Engineer: The target is the bacterial nitrogen fixation protein FixT: MKIILSKSNDTYSVYVPKKDLEESVVDIAPEGGFGGTFTLANGWQLYIEPMDEEPRLPKTLDAKKL

The starting binder is a nanobody: QVQLQESGGGLVQAGGSLRLSCAASGSTSNIRVDGWYRQAPGKLRELVAAITRRGRLIYADSVKGRFTISRDNAKNTVYLQMNSLKAEDTAVYYCNAIAIYGYDDEDYWGQGTQVTVSS

Predicted starting complex, target first:
């Protein structure tokens, strides 16, 4: 599932274009340097494949809804 | 079926400006042009700018302050105003449209328009 991950004032947010959904990230269970399980304010959990370090944001990423 | 037509690309000197247009046609009642992406030779396609349904603007860091995305809902058209162009902006620019409602999970892409920035 395509998402756009953004960061503002040390807070992450997710935009899901296909759902027209914007939600804040309220928790991260990290894996690797960056990635893992991101919990959104609406209760969704998204898995982002771990990577070595945080990429430049905003960025389009693939995520799995758990 | 939905068709996307990009236009406005071309050759321009560094520091110059271009305005790209992306028009959607066909069965567009549940389709929204969502943003602009670009792909340079040897690179992956990357986000340039997006505009949410509520009008929030998202820009890649490399284009902030230089590019402006806008949308004309009456014409099903999205624009990208590109100012202060740099050699690094050389790429094929694609627009992307999405299904807003229903079960269609496919993205729609245009054929692309070449932007070449010379020094």
């Amino acid at each position: 599932m395509k998402i756009i991950l953004s960061k503002s004032n040390d807070t992450y947010s997710v935009y899901v274009p296909k759902k027209d959904l914007e939600e804040s990230v309220v928790d991260i269970a990290p894996e690797g340097g960056f990635g893992g399980t991101f919990t959104l304010a609406n209760g969704w959990q998204l898995y982002i494949e771990p990577m070595d370090e945080e990429p430049r944001l905003p960025k389009t990423l693939d995520a799995k809804k758990l | 079926q939905v068709q996307l037509q990009e236009s406005g690309g071309g050759l321009v000197q560094a520091g110059g400006s271009l305005r790209l247009s992306c028009a959607a046609s066909g069965s567009t009642s549940n389709i929204r042009v969502d943003g602009w992406y670009r792909q340079a030779p040897g690179k992956l396609r990357e986000l340039v700018a997006a505009i949410t349904r509520r009008g929030r603007l998202i820009y890649a860091d490399s284009v902030k302050g230089r590019f402006t995305i806008s949308r004309d809902n009456a014409k099903n058209t999205v624009y990208l105003q590109m100012n202060s162009l740099k050699a690094e902006d050389t790429a094929v620019y694609y627009c992307n449209a999405i299904a807003i409602y229903g079960y269609d999970d496919e993205d729609y892409w245009g054929q692309g328009t070449q932007v070449t920035v010379s020094s």

What does the site look like?

Analyst: On the target, it spans strand residues M1, K2, I4, S6, Y15, D20, E22, K59 and T60, helical P17, K18 and K19, and loop residues L57 and P58. Numbering runs sequentially along each chain, with no antibody scheme. All structures and outcomes here are computed, with no experiment behind them. The starting nanobody, our first lead, cannot be placed reliably on the target.

Engineer: The first round is R56V, in the binder's CDR2. How does it compare with the current lead?

Analyst: It is predicted to bind worse. A long cationic side chain becomes short and hydrophobic, but neither version docks convincingly, so no contact explains the drop.

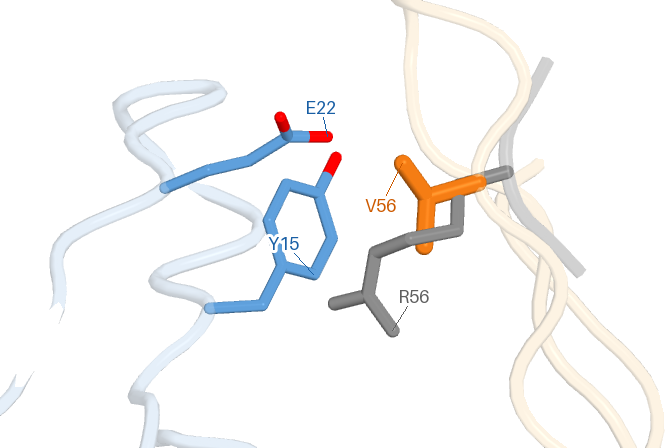
Close-up of R56V near target Y15 and E22, with the old side chain gray, the new one orange and target residues blue. These views use one predicted model apiece and draw its polar contacts as dashes; the discussion ignores those that don't recur across predictions.

Engineer: Should N30H, in CDR1, count as a gain of binding?

Analyst: No, it is neutral in the prediction. An imidazole replaces an amide, and the binder's placement stays uncertain.

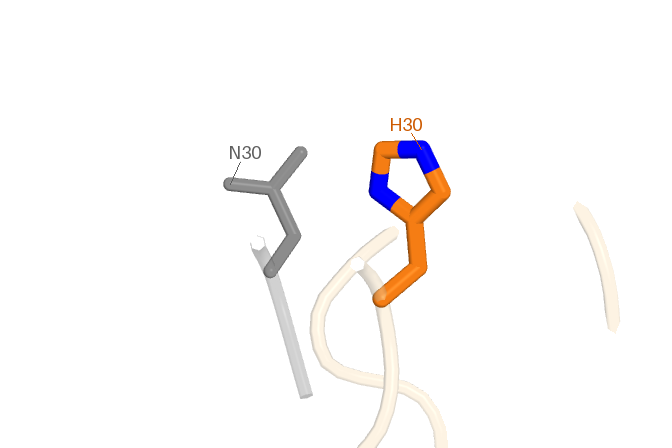
Close-up of N30H, with no target residue near enough to draw.

Engineer: Is Y59W, in CDR2, predicted to strengthen or weaken binding?

Analyst: Neither; predicted binding stays about the same. The aromatic ring grows, with still no dependable binding mode to interpret.

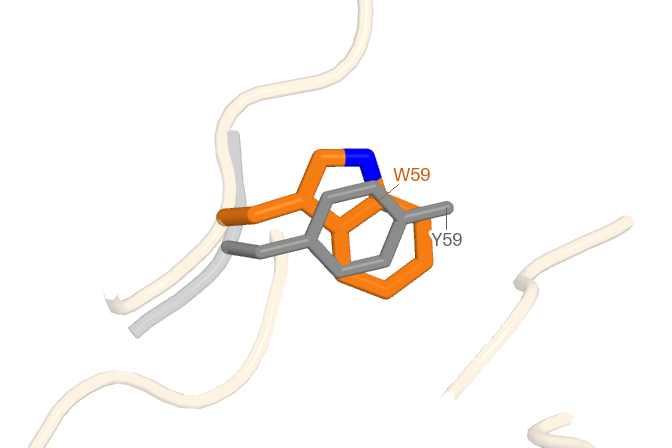
Close-up of Y59W, with no target residue within drawing range.

Engineer: Suppose we swap in R53G, also in CDR2. Is that an upgrade?

Analyst: Yes, a predicted upgrade. The binder now settles into a credible pose, with the G53 backbone hydrogen bonding to target D20. Arginine might seem the natural partner for aspartate, but removing the side chain probably lets the loop approach closely or adopt a shape that favors glycine. R53G becomes the current lead.

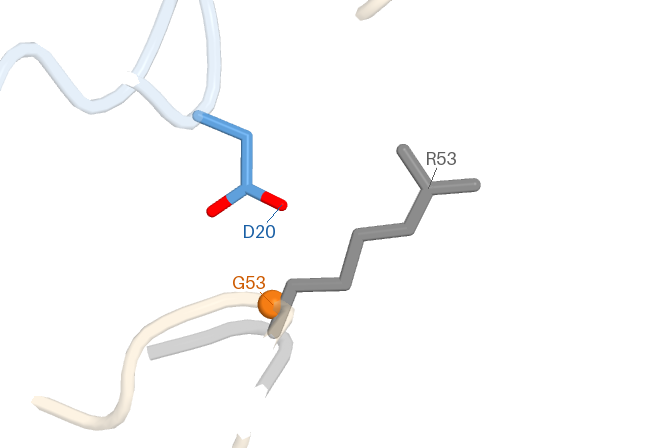
Close-up of R53G with target D20.

Engineer: True or false: G102A, in CDR3, binds about as well as the current lead?

Analyst: True, as modelled. Glycine has no consistent partner, and the added methyl only grazes target K18, apparently too little to matter. We keep glycine.

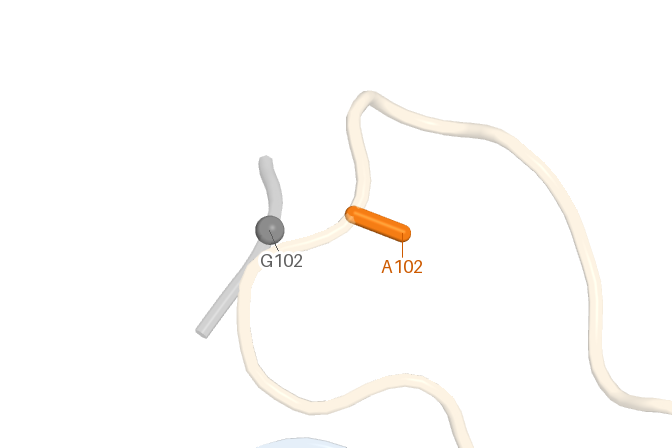
Close-up of G102A, with no target residue close enough to show.

Engineer: Would you tag R56W better, worse or tie?

Analyst: Worse, by prediction. In the current lead, binder R56 forms a salt bridge with target E22. Tryptophan rests against that glutamate but cannot pair with its charge, and its rigid bulk may fit poorly.

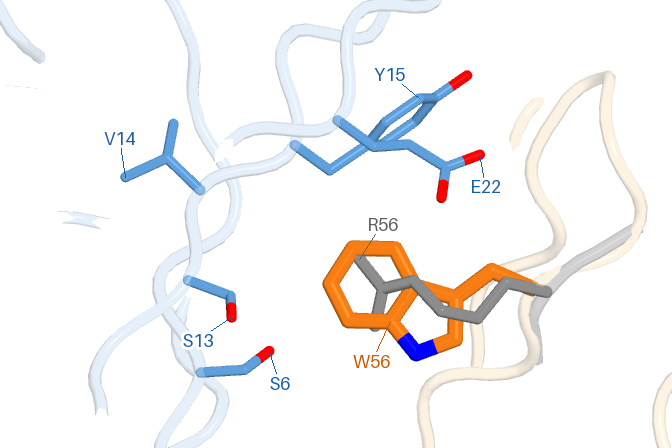
Close-up of R56W with target S6, S13, V14, Y15 and E22.

Engineer: Following N96E, in CDR3, how does the binder compare?

Analyst: It is expected to bind comparably. The hydrogen bond from N96 to target K2 becomes a salt bridge, and binder R32 gains one with target D20. The cost of stripping water from those charges may cancel the benefit. Asparagine stays.

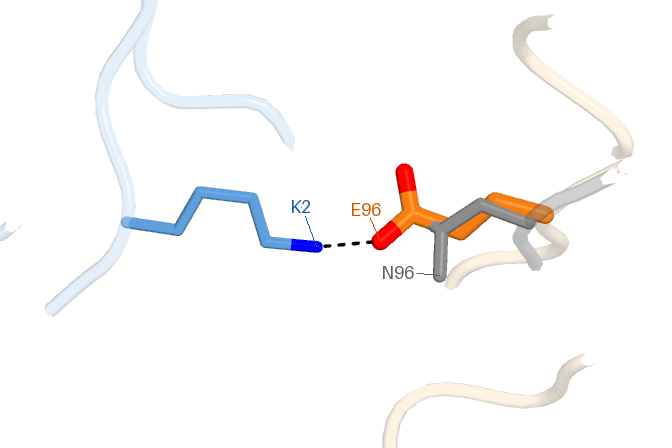
Close-up of N96E with target K2.

Engineer: Is R56M a gain-of-binding mutation?

Analyst: No, predicted binding is neutral. Methionine gives up the salt bridge and simply lies against target E22, so the charge is dispensable. Since valine and tryptophan both fare worse, I infer that a long, flexible side chain suits this position, though valine's result comes from an unreliably placed binder. R56 remains.

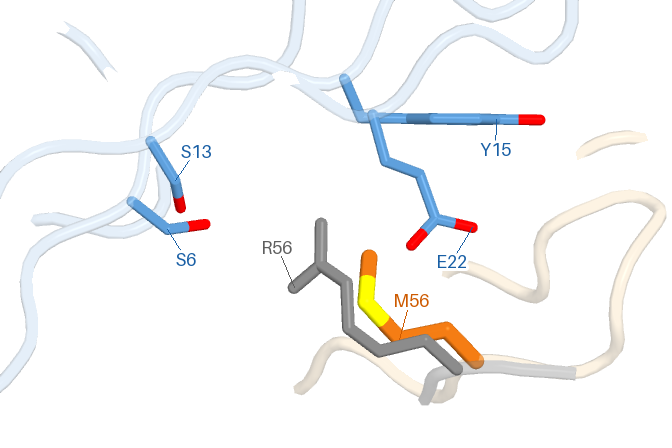
Close-up of R56M with target S6, S13, Y15 and E22.

Engineer: Does D104L, in CDR3, strengthen or weaken binding?

Analyst: Neither, in the model. D104 makes a backbone hydrogen bond to target K18, while leucine finds no lasting contact. That bond seems to contribute little, and the lead is unchanged.

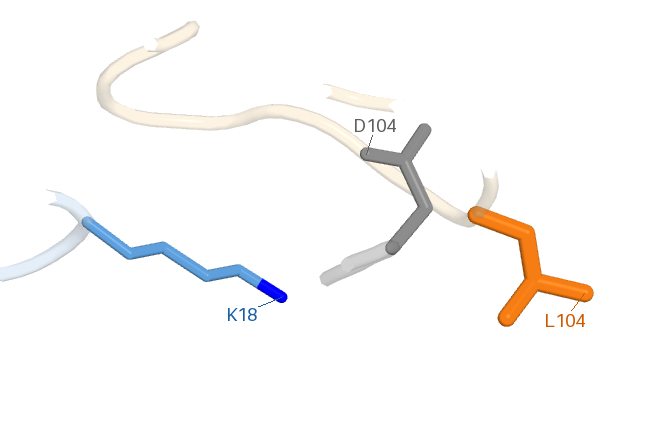
Close-up of D104L with target K18.

Engineer: Would I58W, in CDR2, be an upgrade?

Analyst: No, a predicted downgrade. Binder I58 nestles against target I4, Y15 and P58, a hydrophobic patch. With tryptophan the binder can no longer be placed reliably, which suggests the indole is too large for that space.

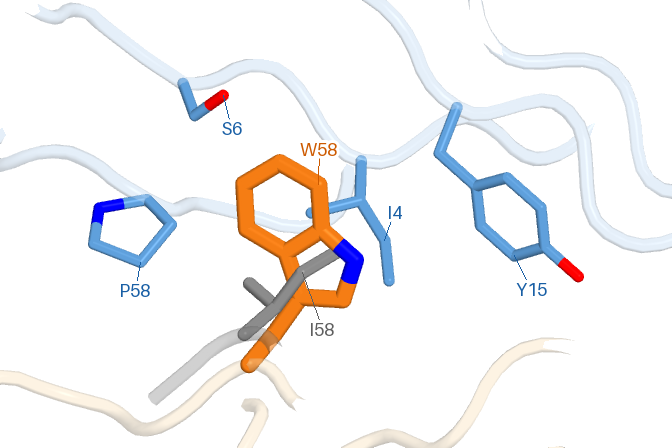
Close-up of I58W with target I4, S6, Y15 and P58.

Engineer: Here is a claim: G53S and the current lead bind about equally. Is it true?

Analyst: False; the variant is predicted to bind worse. Glycine's backbone bonds to target D20, whereas serine leaves the pose uncertain, as arginine does. Even a small side chain seems to disturb this part of the loop.

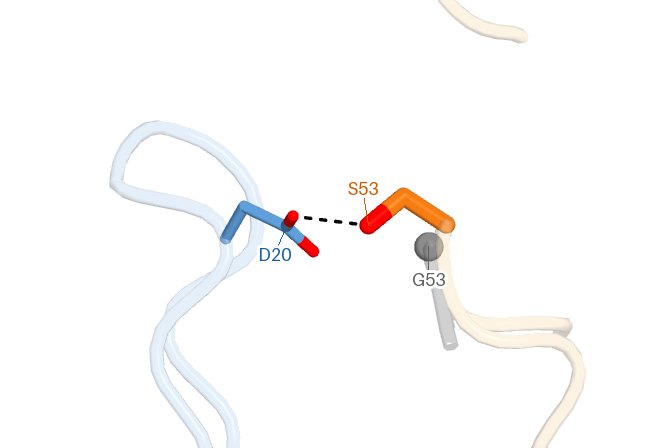
Close-up of G53S with target D20.

Engineer: Is A99Q, in CDR3, better, worse or a tie?

Analyst: A computed tie. Alanine and glutamine both just brush target K18. The binder's G53 backbone picks up a hydrogen bond to target Y15, without a clear benefit, so alanine stays.

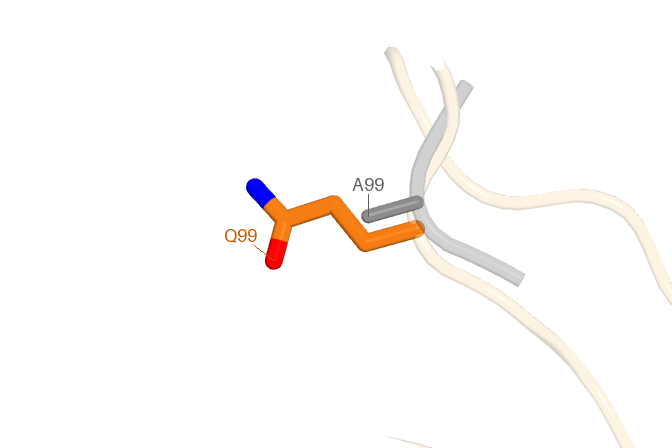
Close-up of A99Q, with no target residue near enough to appear.

Engineer: How does Y103E, also in CDR3, compare with the current lead?

Analyst: It is predicted to bind better. Tyrosine has no regular partner, and glutamate makes only slight contact with target K18. Next door, the binder's G102 backbone gains a hydrogen bond to that lysine, while binder R32 loses one to target Y15. Negative charge may help draw the loop toward the lysine, although no salt bridge forms. The current lead is now R53G/Y103E.

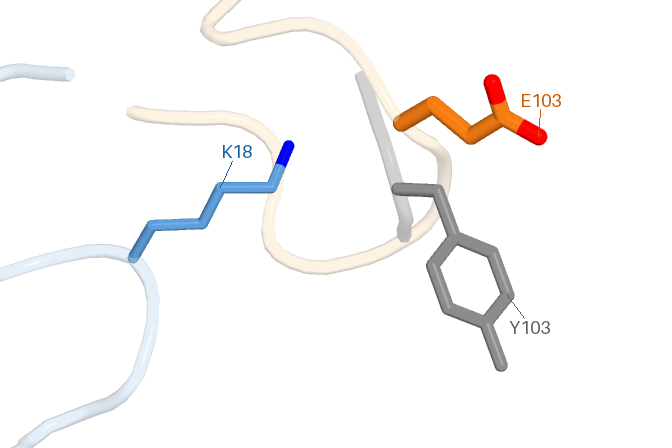
Close-up of Y103E with target K18.

Engineer: Should N96L be considered a gain of binding?

Analyst: No, it loses a great deal of predicted binding. Leucine cannot replace asparagine's hydrogen bond to target K2. That lysine also loses its salt bridge with binder D34 and its hydrogen bond with binder Y37. With glutamate tolerated here, position 96 seems to need an oxygen that helps hold the lysine in this polar cluster.

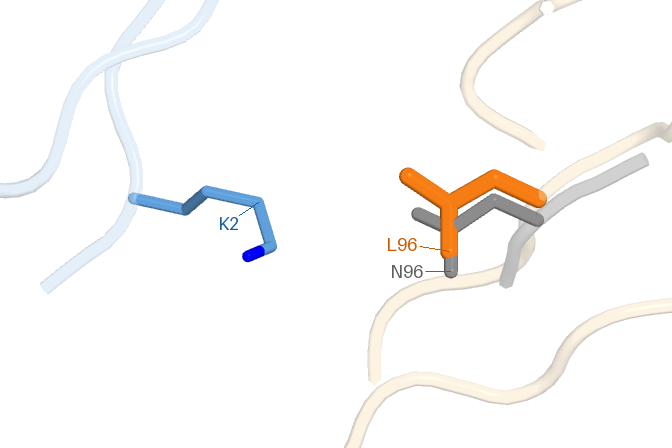
Close-up of N96L with target K2.

Engineer: Is D107S, in CDR3, expected to strengthen or weaken binding?

Analyst: It is expected to strengthen it. Yet D107 forms a salt bridge with target K2, serine keeps no stable contact, and binder I58 loses touch with target Y15. The contacts don't explain the gain. Possibly the lysine already has enough partners, making another charge costly. The current lead becomes R53G/Y103E/D107S.

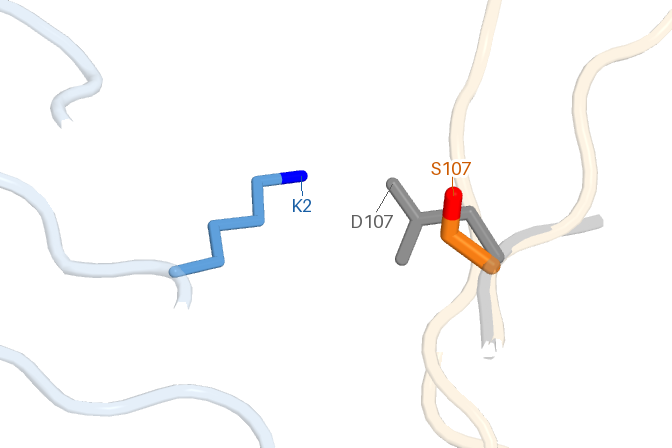
Close-up of D107S with target K2.

Engineer: Suppose we put R32A into CDR1. Would that be an upgrade?

Analyst: No, a large predicted downgrade. Arginine hydrogen bonds to the backbone of target P17 and K18 and lies against target D20, while alanine only contacts the proline. The binder shifts, bringing its V33 against target Y15 and P17 and its R54 against target D20. Meanwhile, binder D34 and Y37 lose their bonds to target K2, and D34 leaves the proline. The arginine appears to anchor the whole orientation.

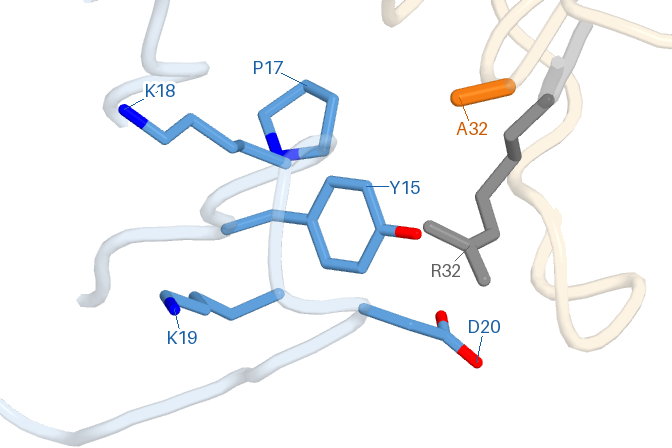
Close-up of R32A with target Y15, P17, K18, K19 and D20.

Engineer: True or false: G53L and the current lead bind about equally?

Analyst: False; its modelled binding is far worse. Leucine keeps glycine's backbone hydrogen bonds to target Y15 and D20 and adds side-chain contact with that aspartate, while binder I58 regains target Y15. However, binder R32 loses its hold on target D20 and the K18 backbone, and binder Y37 loses its bond to target K2. A side chain here probably disturbs neighboring contacts, consistent with glycine also beating serine and arginine.

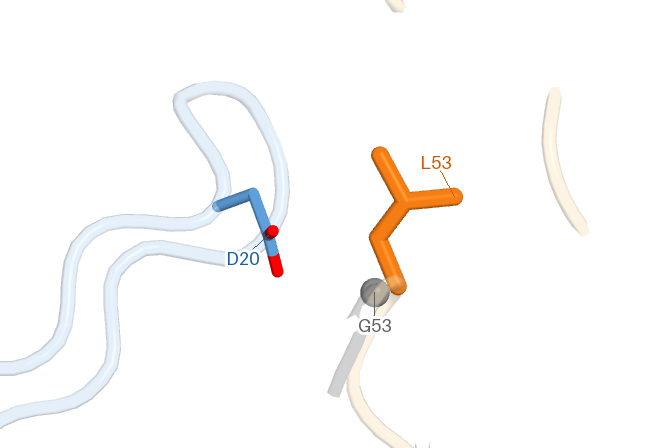
Close-up of G53L with target D20.

Engineer: Which design comes out best overall?

Analyst: R53G/Y103E/D107S, which has a confidently modelled interface and is predicted to bind far better than the start. Its sequence is: QVQLQESGGGLVQAGGSLRLSCAASGSTSNIRVDGWYRQAPGKLRELVAAITGRGRLIYADSVKGRFTISRDNAKNTVYLQMNSLKAEDTAVYYCNAIAIYGEDDESYWGQGTQVTVSS

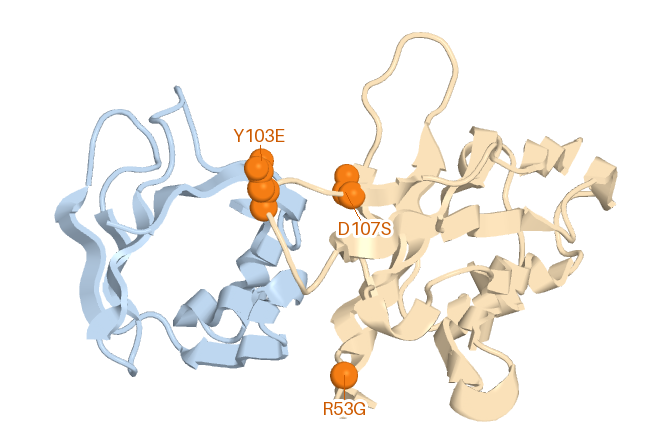
The whole final complex, with the target pale blue, the binder pale orange and side chains that differ from the start as orange spheres.

Engineer: What does this target want from a binder?

Analyst: The predictions favor a polar cluster around target K2, made of binder D34, Y37 and N96, with glutamate also acceptable at 96. They favor arginine at binder position 32, reaching the backbone of target P17 and K18, and glycine at 53, whose backbone bonds to target Y15 and D20.

The modelled hydrophobic contact comes from binder L47 and I58 against target I4 and P58, and isoleucine suits 58 better than tryptophan does. Opposite target E22, binder position 56 does best with a long, flexible residue, arginine or methionine. Binder T52 against target Y15, Y37 against target T60, I98 against target K2 and K18, and the A99 backbone bond to target K18 complete the interface, though no round isolates their value. In CDR3, the predictions prefer glutamate to tyrosine at 103 and serine to aspartate at 107.

They argue against the side chains tried at binder position 53, alanine at 32, leucine at 96, valine at 56, and tryptophan at 56 or 58. They also caution against adding salt bridges for their own sake: against this target, a new one can leave predicted binding unchanged, and a design that gives one up can come out ahead.